# Mutations in a minibinder against a Hamiltosporidium ricin B lectin domain-containing protein

The target was a ricin B lectin domain-containing protein from Hamiltosporidium.

Target sequence: MYLFFFVLYRAAIYNSKYFIITPAAHPFLHLTSRNTIVRLKNLDSAPNSVKDIDVFELIPSGQKFKITSHNGFDLCRTPELKGRIKGCKNGDENARWSPTITPDGILFRVGKLCLTATKMDTNPSNKGIILEARRCDSRKEQYFDLIPLKDFLPNFNNIFSFE

Starting binder sequence: MSEFEKKIEELKELLKSGKDPEKFYRELAEFIEEYEEKLLSEDISSDKKAKYREAFSLLKDVLKKGPSPEVNFKAFFYLYRLKRIYQRIQR

Here is the predicted structure of the unmutated complex.
Amino acid sequence: MYLFFFVLYRAAIYNSKYFIITPAAHPFLHLTSRNTIVRLKNLDSAPNSVKDIDVFELIPSGQKFKITSHNGFDLCRTPELKGRIKGCKNGDENARWSPTITPDGILFRVGKLCLTATKMDTNPSNKGIILEARRCDSRKEQYFDLIPLKDFLPNFNNIFSFE
Amino acid sequence: MSEFEKKIEELKELLKSGKDPEKFYRELAEFIEEYEEKLLSEDISSDKKAKYREAFSLLKDVLKKGPSPEVNFKAFFYLYRLKRIYQRIQR
Repeated sequence: MYLFFFVLYRAAIYNSKYFIITPAAHPFLHLTSRNTIVRLKNLDSAPNSVKDIDVFELIPSGQKFKITSHNGFDLCRTPELKGRIKGCKNGDENARWSPTITPDGILFRVGKLCLTATKMDTNPSNKGIILEARRCDSRKEQYFDLIPLKDFLPNFNNIFSFE
Repeated sequence: MSEFEKKIEELKELLKSGKDPEKFYRELAEFIEEYEEKLLSEDISSDKKAKYREAFSLLKDVLKKGPSPEVNFKAFFYLYRLKRIYQRIQR
């Protein structure tokens, strides 16, 4: 059972270009990257919010991957900010992620640390759950899902077209 | 695939076709009435029940707002995530 799930899930990830990234611990939030600000947020209910949904590519970088938003910012750990995850343009090894696929979701490693959903930002102008690179310990906040965007509504390109 | 998962896929296909929004909303309402209590009455942890409660709360919000491209995308996302929650809980 788990072998077939693992194989099919890897095939679906490999055959898709764009993904919505969601945390398993907060299943109805999604990853957003607005320039350098990275948060887990609800889908935006603002007018025409479909065009504001953030999607990501996994771009090969050596034997690892960059996780890159459609705006061209990479998901990066920031060692000088205690591992806070931010968007960056030139993160080098801090932007190179190693995924591990499990039945509970994907663990994303950077160095010896894992992408981790942590706490709600207390800044009212920048709400959403903060992400950090923390020690990999299989806690539920370290599991994520990739949702292939091709599984969504017709006119996929229209959802991400910019006006 | 369970009957619950089949109904989710049927709702997703009806939504993707775009041909009959009234049918989608009627069948979504019936789906919520049929399954919310069934899933919440299962002998599962409060953490898992909270995930079901959130899913159905969000789907009820879809019914309130009515059809639009933004609401349809949200509805599809919520149905997708509810199916994944179910699969993990029933694993």

Nothing here was measured; all structures and outcomes are computed predictions.

## Design 1: tyrosine 80 to histidine

Tyr80, in the binder's fourth helix, lay against target Ile147 and was mutated to histidine. The prediction suggested better binding than for the starting design, and the mutation was kept. His80 still met Ile147, while binder Arg81 and Arg91 stopped packing against target Asp145 and Tyr2, respectively. These contacts did not explain the gain.

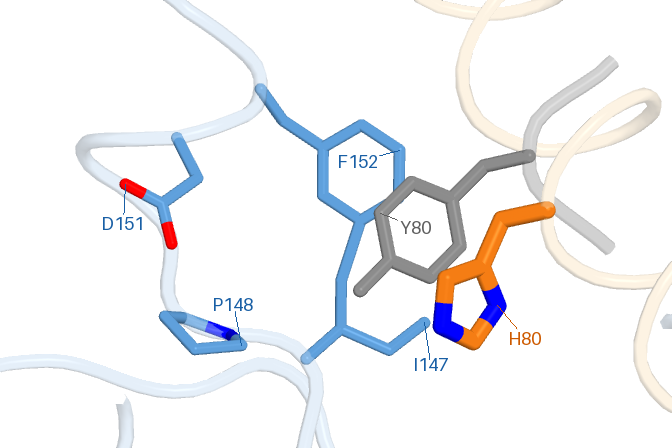
Tyrosine 80 (gray) to histidine (orange), with target Ile147, Pro148, Asp151 and Phe152 in blue. In every panel, a dashed line is a polar contact in that particular model; only those that persist from model to model count as bonds in the text.

## Design 2: histidine 80 to lysine

The new His80, resting on target Ile147, was changed to lysine. This was likely a large setback, and histidine was retained. The binder could no longer be placed reliably on the target. In this sequence context, a flexible charged chain may have been a poor substitute for a ring.

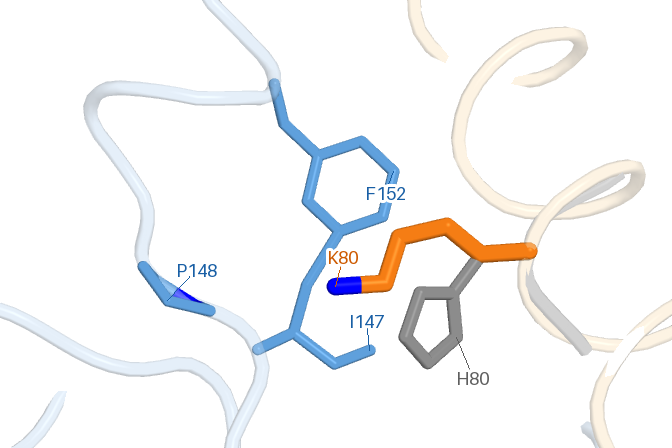
Histidine 80 to lysine, overlaid on the earlier pose, with target Ile147, Pro148 and Phe152.

## Design 3: arginine 91 to serine

The binder's terminal Arg91, which formed a salt bridge with target Asp104, became serine. Modelled affinity fell far below that of the best design so far, so arginine stayed. Ser91 made no lasting contact, and binder Arg81 and Arg88 lost contacts with target Pro23 and Ala24, respectively. Short, neutral serine probably could not tether this end to the target's acidic loop residue.

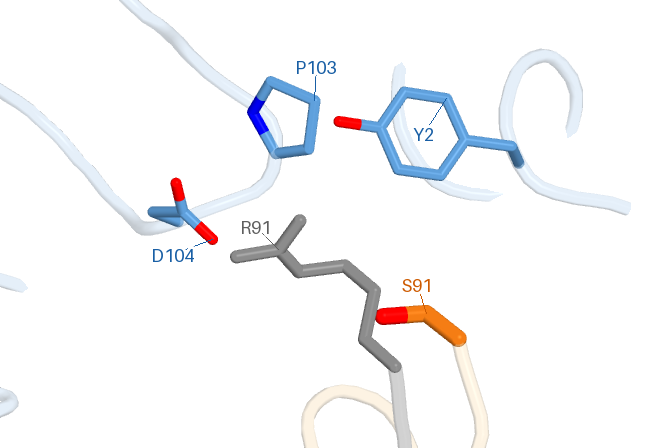
Arginine 91 to serine, with target Tyr2, Pro103 and Asp104.

## Design 4: phenylalanine 77 to tyrosine

Binder Phe77, in the fourth helix, sat among target Thr22, Phe28, Leu43 and Ile147 and was replaced by tyrosine. The computed comparison strongly favored the best design so far, which was retained. No dependable binding arrangement emerged. The added hydroxyl may have been costly to bury in this largely nonpolar pocket.

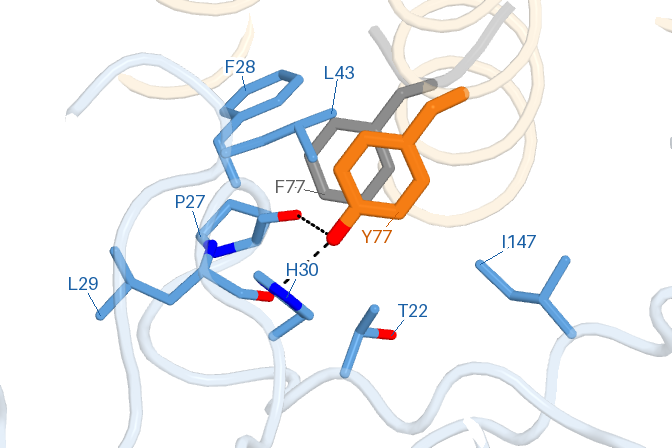
Phenylalanine 77 to tyrosine, with target Thr22, Phe28, Leu43 and Ile147.

## Design 5: alanine 55 to leucine

Ala55, in the binder's third helix, touched target Phe28 and was enlarged to leucine. The mutation was predicted to loosen the binder's grip greatly and was discarded. The placement of the binder became uncertain, perhaps because there was too little room for a branched side chain beside the Phe28 ring.

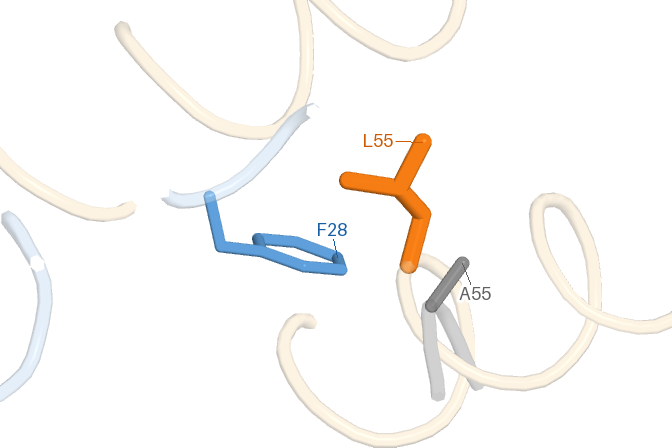
Alanine 55 to leucine, with target Phe28.

## Design 6: phenylalanine 76 to tyrosine

Binder Phe76, in the fourth helix next to target Phe152, was mutated to tyrosine. The calculation suggested much poorer binding, and phenylalanine was kept. Tyr76 touched target Phe152 and Phe160, and binder Lys16 also reached Phe152. The added contacts did not account for the decline, although a hydroxyl among aromatic rings may have been unfavorable.

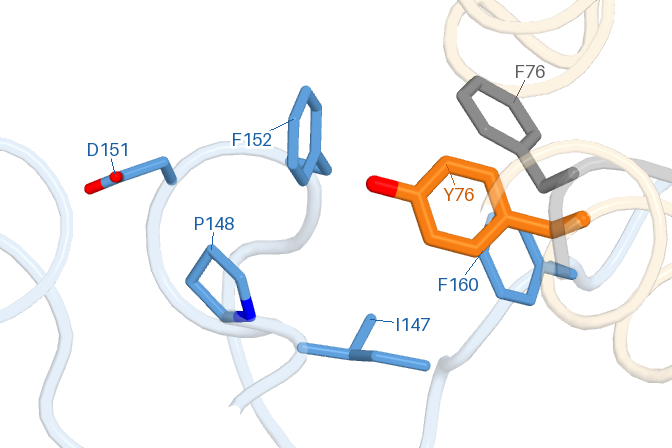
Phenylalanine 76 to tyrosine, with target Asp151, Phe152 and Phe160.

## Design 7: phenylalanine 73 to lysine

Binder Phe73, a fourth-helix residue contacting target Ile20 and Leu43, became lysine. This was predicted to be a major setback and was not carried forward. The model found no convincing way to seat the variant. Lysine probably removed hydrophobic packing while bringing a charge against nonpolar side chains.

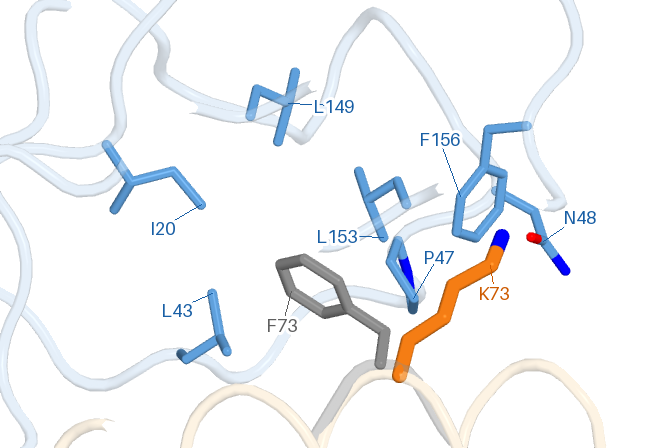
Phenylalanine 73 to lysine, overlaid on the earlier pose, with target Ile20, Leu43, Leu153 and Phe156.

## Design 8: lysine 51 to leucine

Lys51, in the binder's third helix, lay near the similarly charged target Lys140 and was changed to leucine. The model suggested higher affinity than before, making this the best design so far. Leu51 rested against target Pro27. The mutation plausibly both relieved charge repulsion and supplied a nonpolar partner for the proline ring.

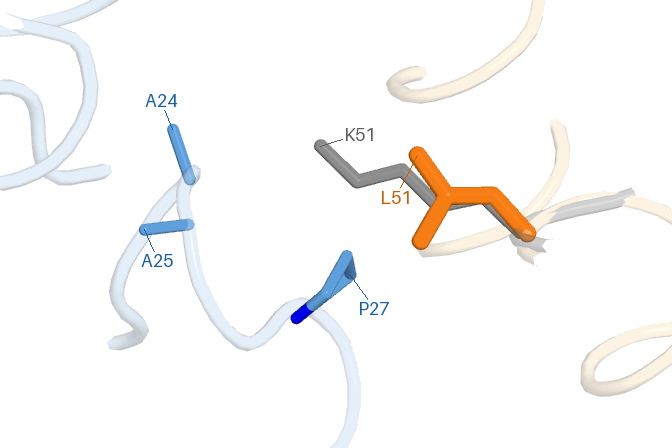
Lysine 51 to leucine, with target Ala24, Ala25 and Pro27.

## Design 9: asparagine 72 to leucine

Binder Asn72, in the fourth helix, had no consistent target contact and was replaced by leucine. Predicted binding was roughly tied with the best design so far, and asparagine stayed. Leu72 reached target Ile159, but this hydrophobic contact was perhaps too peripheral to matter.

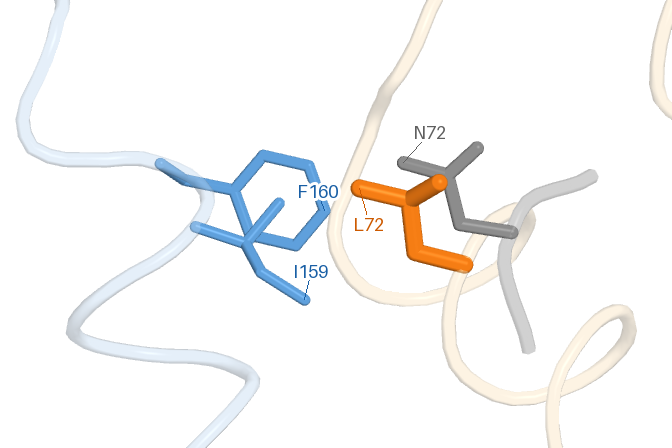
Asparagine 72 to leucine, with target Ile159 and Phe160.

## Design 10: arginine 88 to methionine

Arg88, late in the binder's fourth helix, was mutated to methionine. On the target, it had touched Ala24, hydrogen-bonded to the Asp104 backbone and formed a salt bridge with Asp145. The mutation loosened the modelled grip and was dropped. Met88 merely leaned on Asp104, and binder Phe73 and Arg81 lost contacts with target Pro47 and Pro23, respectively. Methionine's length apparently could not make up for arginine's charge and hydrogen-bond donors.

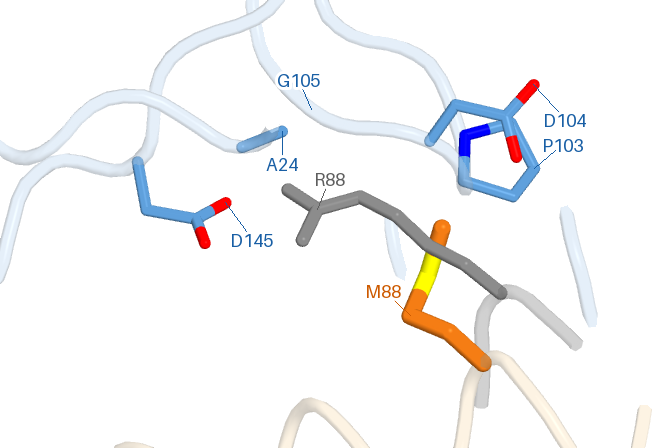
Arginine 88 to methionine, with target Ala24, Asp104 and Asp145.

## Design 11: alanine 55 to glycine, alanine 75 to glycine and histidine 80 to lysine

Binder Ala55 and Ala75 became glycine, and His80 became lysine. Ala55 had touched target Phe28 and His80 target Ile147, whereas Ala75, in the fourth helix, had no regular target partner. The prediction suggested better binding, and all three mutations were carried forward.

Gly55 only grazed Phe28, and Gly75 remained out of steady contact. Lys80 lay along Ile147 and formed a salt bridge with target Asp151. Binder Lys16 gained a hydrogen bond to the Asp151 backbone, and binder Phe73 and Phe76 reached target Phe160 and Phe156, respectively. Contacts with target Pro23, Ala46 and Pro47 were lost.

Lys80 alone had fared very poorly in design 2, so its effect appeared to depend on context. The glycines, or the Leu51 acquired in between, may have let the binder settle differently, but no single mutation could be credited.

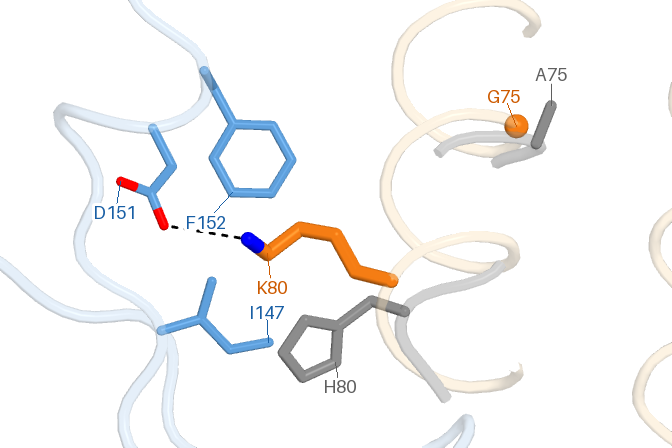
Histidine 80 to lysine and alanine 75 to glycine, with target Ile147, Asp151 and Phe152.

## Design 12: isoleucine 85 to leucine

Binder Ile85, in the fourth helix, contacted target Pro27 and Phe28 and was changed to leucine. The mutation was likely neutral and was not adopted. Leu85 kept only Phe28, which binder Leu82 now also packed against. Binder Arg84 gained a salt bridge with target Asp145 and replaced binder Arg88 in bonding to the target Pro103 backbone. Gains and losses may have cancelled.

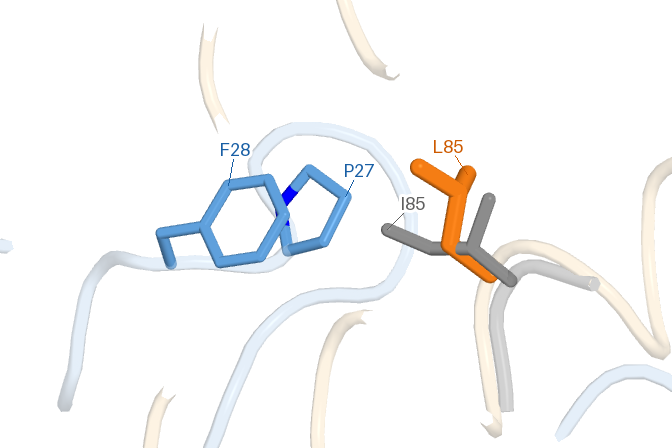
Isoleucine 85 to leucine, with target Pro27 and Phe28.

## Design 13: phenylalanine 77 to tyrosine

Binder Phe77, now surrounded by target Thr22, Phe28, Leu43, Ile147 and Phe152, was mutated to tyrosine in the updated sequence. The model suggested lower affinity than before, so phenylalanine remained. Tyr77 hydrogen-bonded to the target Leu29 backbone but lost Ile147. Binder Phe73 and Lys74 gained contacts with target Val50 and Ser49, respectively, while binder Lys16 lost its bond to target Asp151. Even with a partner, the hydroxyl seemed to shift the ring unfavorably.

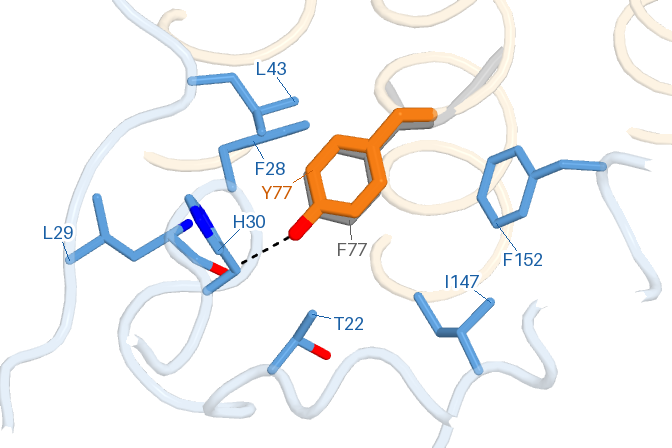
Phenylalanine 77 to tyrosine, with target Thr22, Phe28, Leu29, Leu43, Ile147 and Phe152.

## Design 14: arginine 88 to tyrosine

Binder Arg88, which bonded to the backbones of target Pro103 and Asp104 and paired with target Asp145, became tyrosine. The best design so far held a large predicted advantage and was retained. The variant had no well-defined position on the target. A rigid, neutral ring presumably could not reproduce arginine's polar network.

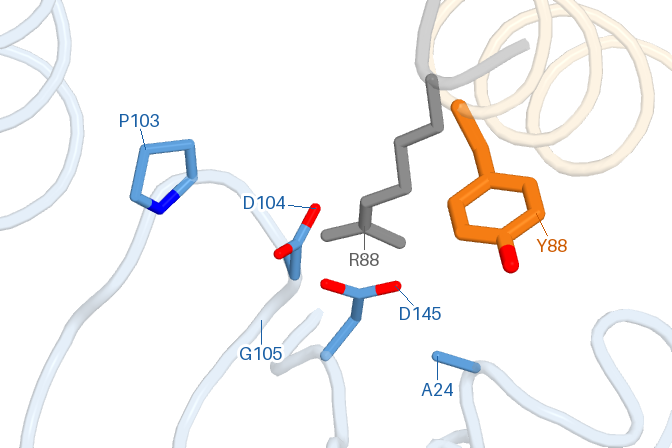
Arginine 88 to tyrosine, overlaid on the earlier pose, with target Pro103, Asp104 and Asp145.

## Design 15: serine 17 to threonine, glutamate 70 to phenylalanine and leucine 82 to isoleucine

Ser17, in the binder's first helix, brushed target Asn155 and became threonine. In its fourth helix, Glu70, against target Asn48 and Val50, became phenylalanine, and Leu82, just reaching target Phe28, became isoleucine. Together they left the predicted grip about unchanged and were not kept.

Phe70 met target Leu43, Val50 and Ile159, and binder Ile82 and Tyr78 settled against Phe28. Thr17 had no stable contact, and binder Lys16 lost its hydrogen bond to target Asp151. This loss may have offset the added packing, although the individual effects could not be separated.

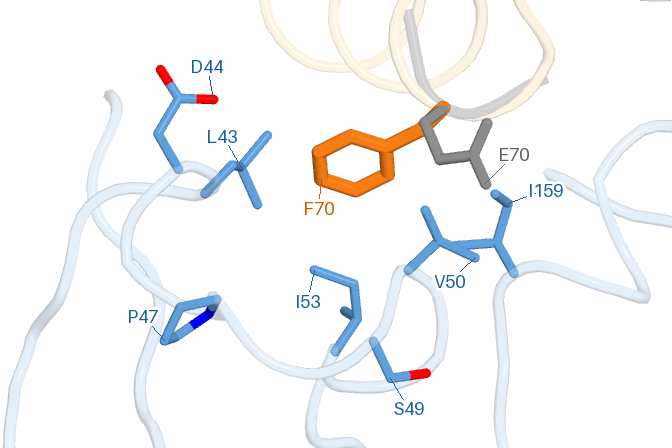
Glutamate 70 to phenylalanine, with target Leu43, Val50 and Ile159.

## Design 16: arginine 84 to lysine

Binder Arg84, in the fourth helix, made marginal contact with target Asp145 and was replaced by lysine. The calculation suggested essentially unchanged binding, and arginine stayed. Lys84 was just as loosely engaged with Asp145, so exchanging one positive side chain for another probably altered little.

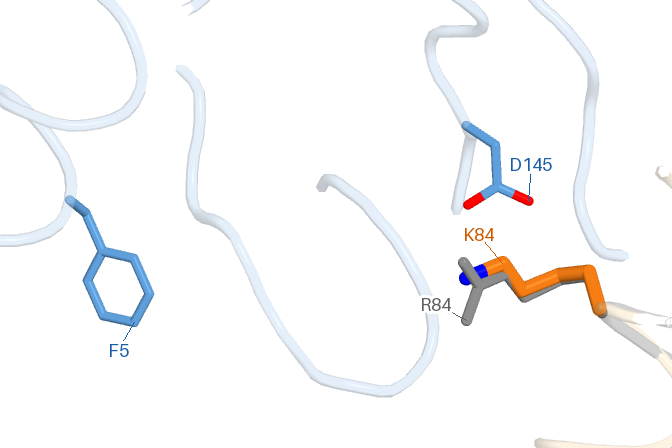
Arginine 84 to lysine, with target Phe5 and Asp145.

## Design 17: asparagine 72 to tyrosine, leucine 82 to valine and arginine 88 to leucine

Binder Asn72 became tyrosine, Leu82 valine and Arg88 leucine. The first two had only skimmed target Phe156 and Phe28, respectively, whereas Arg88 had engaged target Pro103, Asp104 and Asp145. The combination was likely a severe setback and was rejected. No trustworthy complex was obtained. Loss of arginine was a plausible cause, given designs 10 and 14, but the other mutations may have contributed.

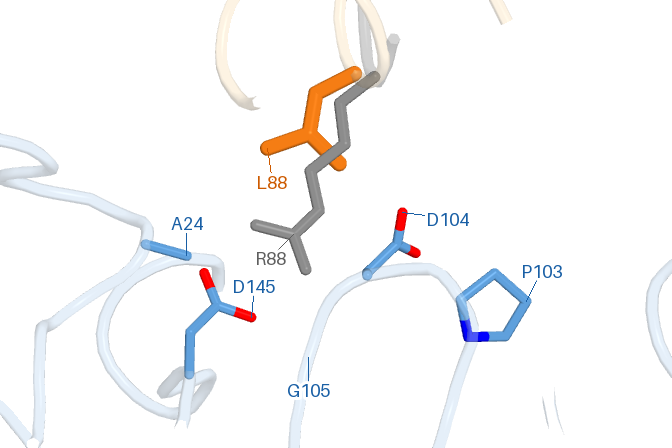
Arginine 88 to leucine, overlaid on the earlier pose, with target Pro103, Asp104 and Asp145.

## Final design

Design 11 was the best overall, with a confidently modelled interface and far better predicted binding than the start. It carried lysine 51 to leucine, alanine 55 to glycine, alanine 75 to glycine and tyrosine 80 to lysine.

Final binder sequence: MSEFEKKIEELKELLKSGKDPEKFYRELAEFIEEYEEKLLSEDISSDKKALYREGFSLLKDVLKKGPSPEVNFKGFFYLKRLKRIYQRIQR

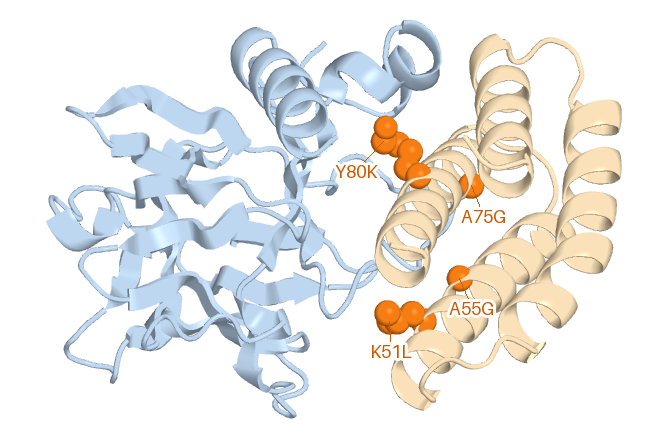
The final complex, with the target in pale blue, the binder in pale orange and side chains differing from the start as orange spheres.

## What the predictions favored

The binder's fourth helix carried most of the interface. The predictions favored phenylalanine at its positions 73, 76 and 77, covering a hydrophobic target surface that included Phe28, Leu43, Ile147, Phe152 and Phe156. Target Pro27 and Phe28 were further covered by binder Leu51, Leu58 and Ile85, with leucine tolerated at 85 and a small residue preferred at 55.

Acidic target residues were best met by positive side chains, notably binder Arg88 at Asp145 and Arg91 at Asp104. Binder Arg81, bonded to target Thr22, Pro27 and Asp145, looked central but was never varied. Binder Lys80 paired with target Asp151, though it was favored only alongside other mutations.

Extra hydrophobic contacts from binder positions 70 and 72 brought no evident gain. The predictions argued against tyrosine at 76 or 77, lysine at 73, leucine's bulk at 55, a positive charge at 51 near target Lys140, and neutral replacements for the arginines at 88 and 91.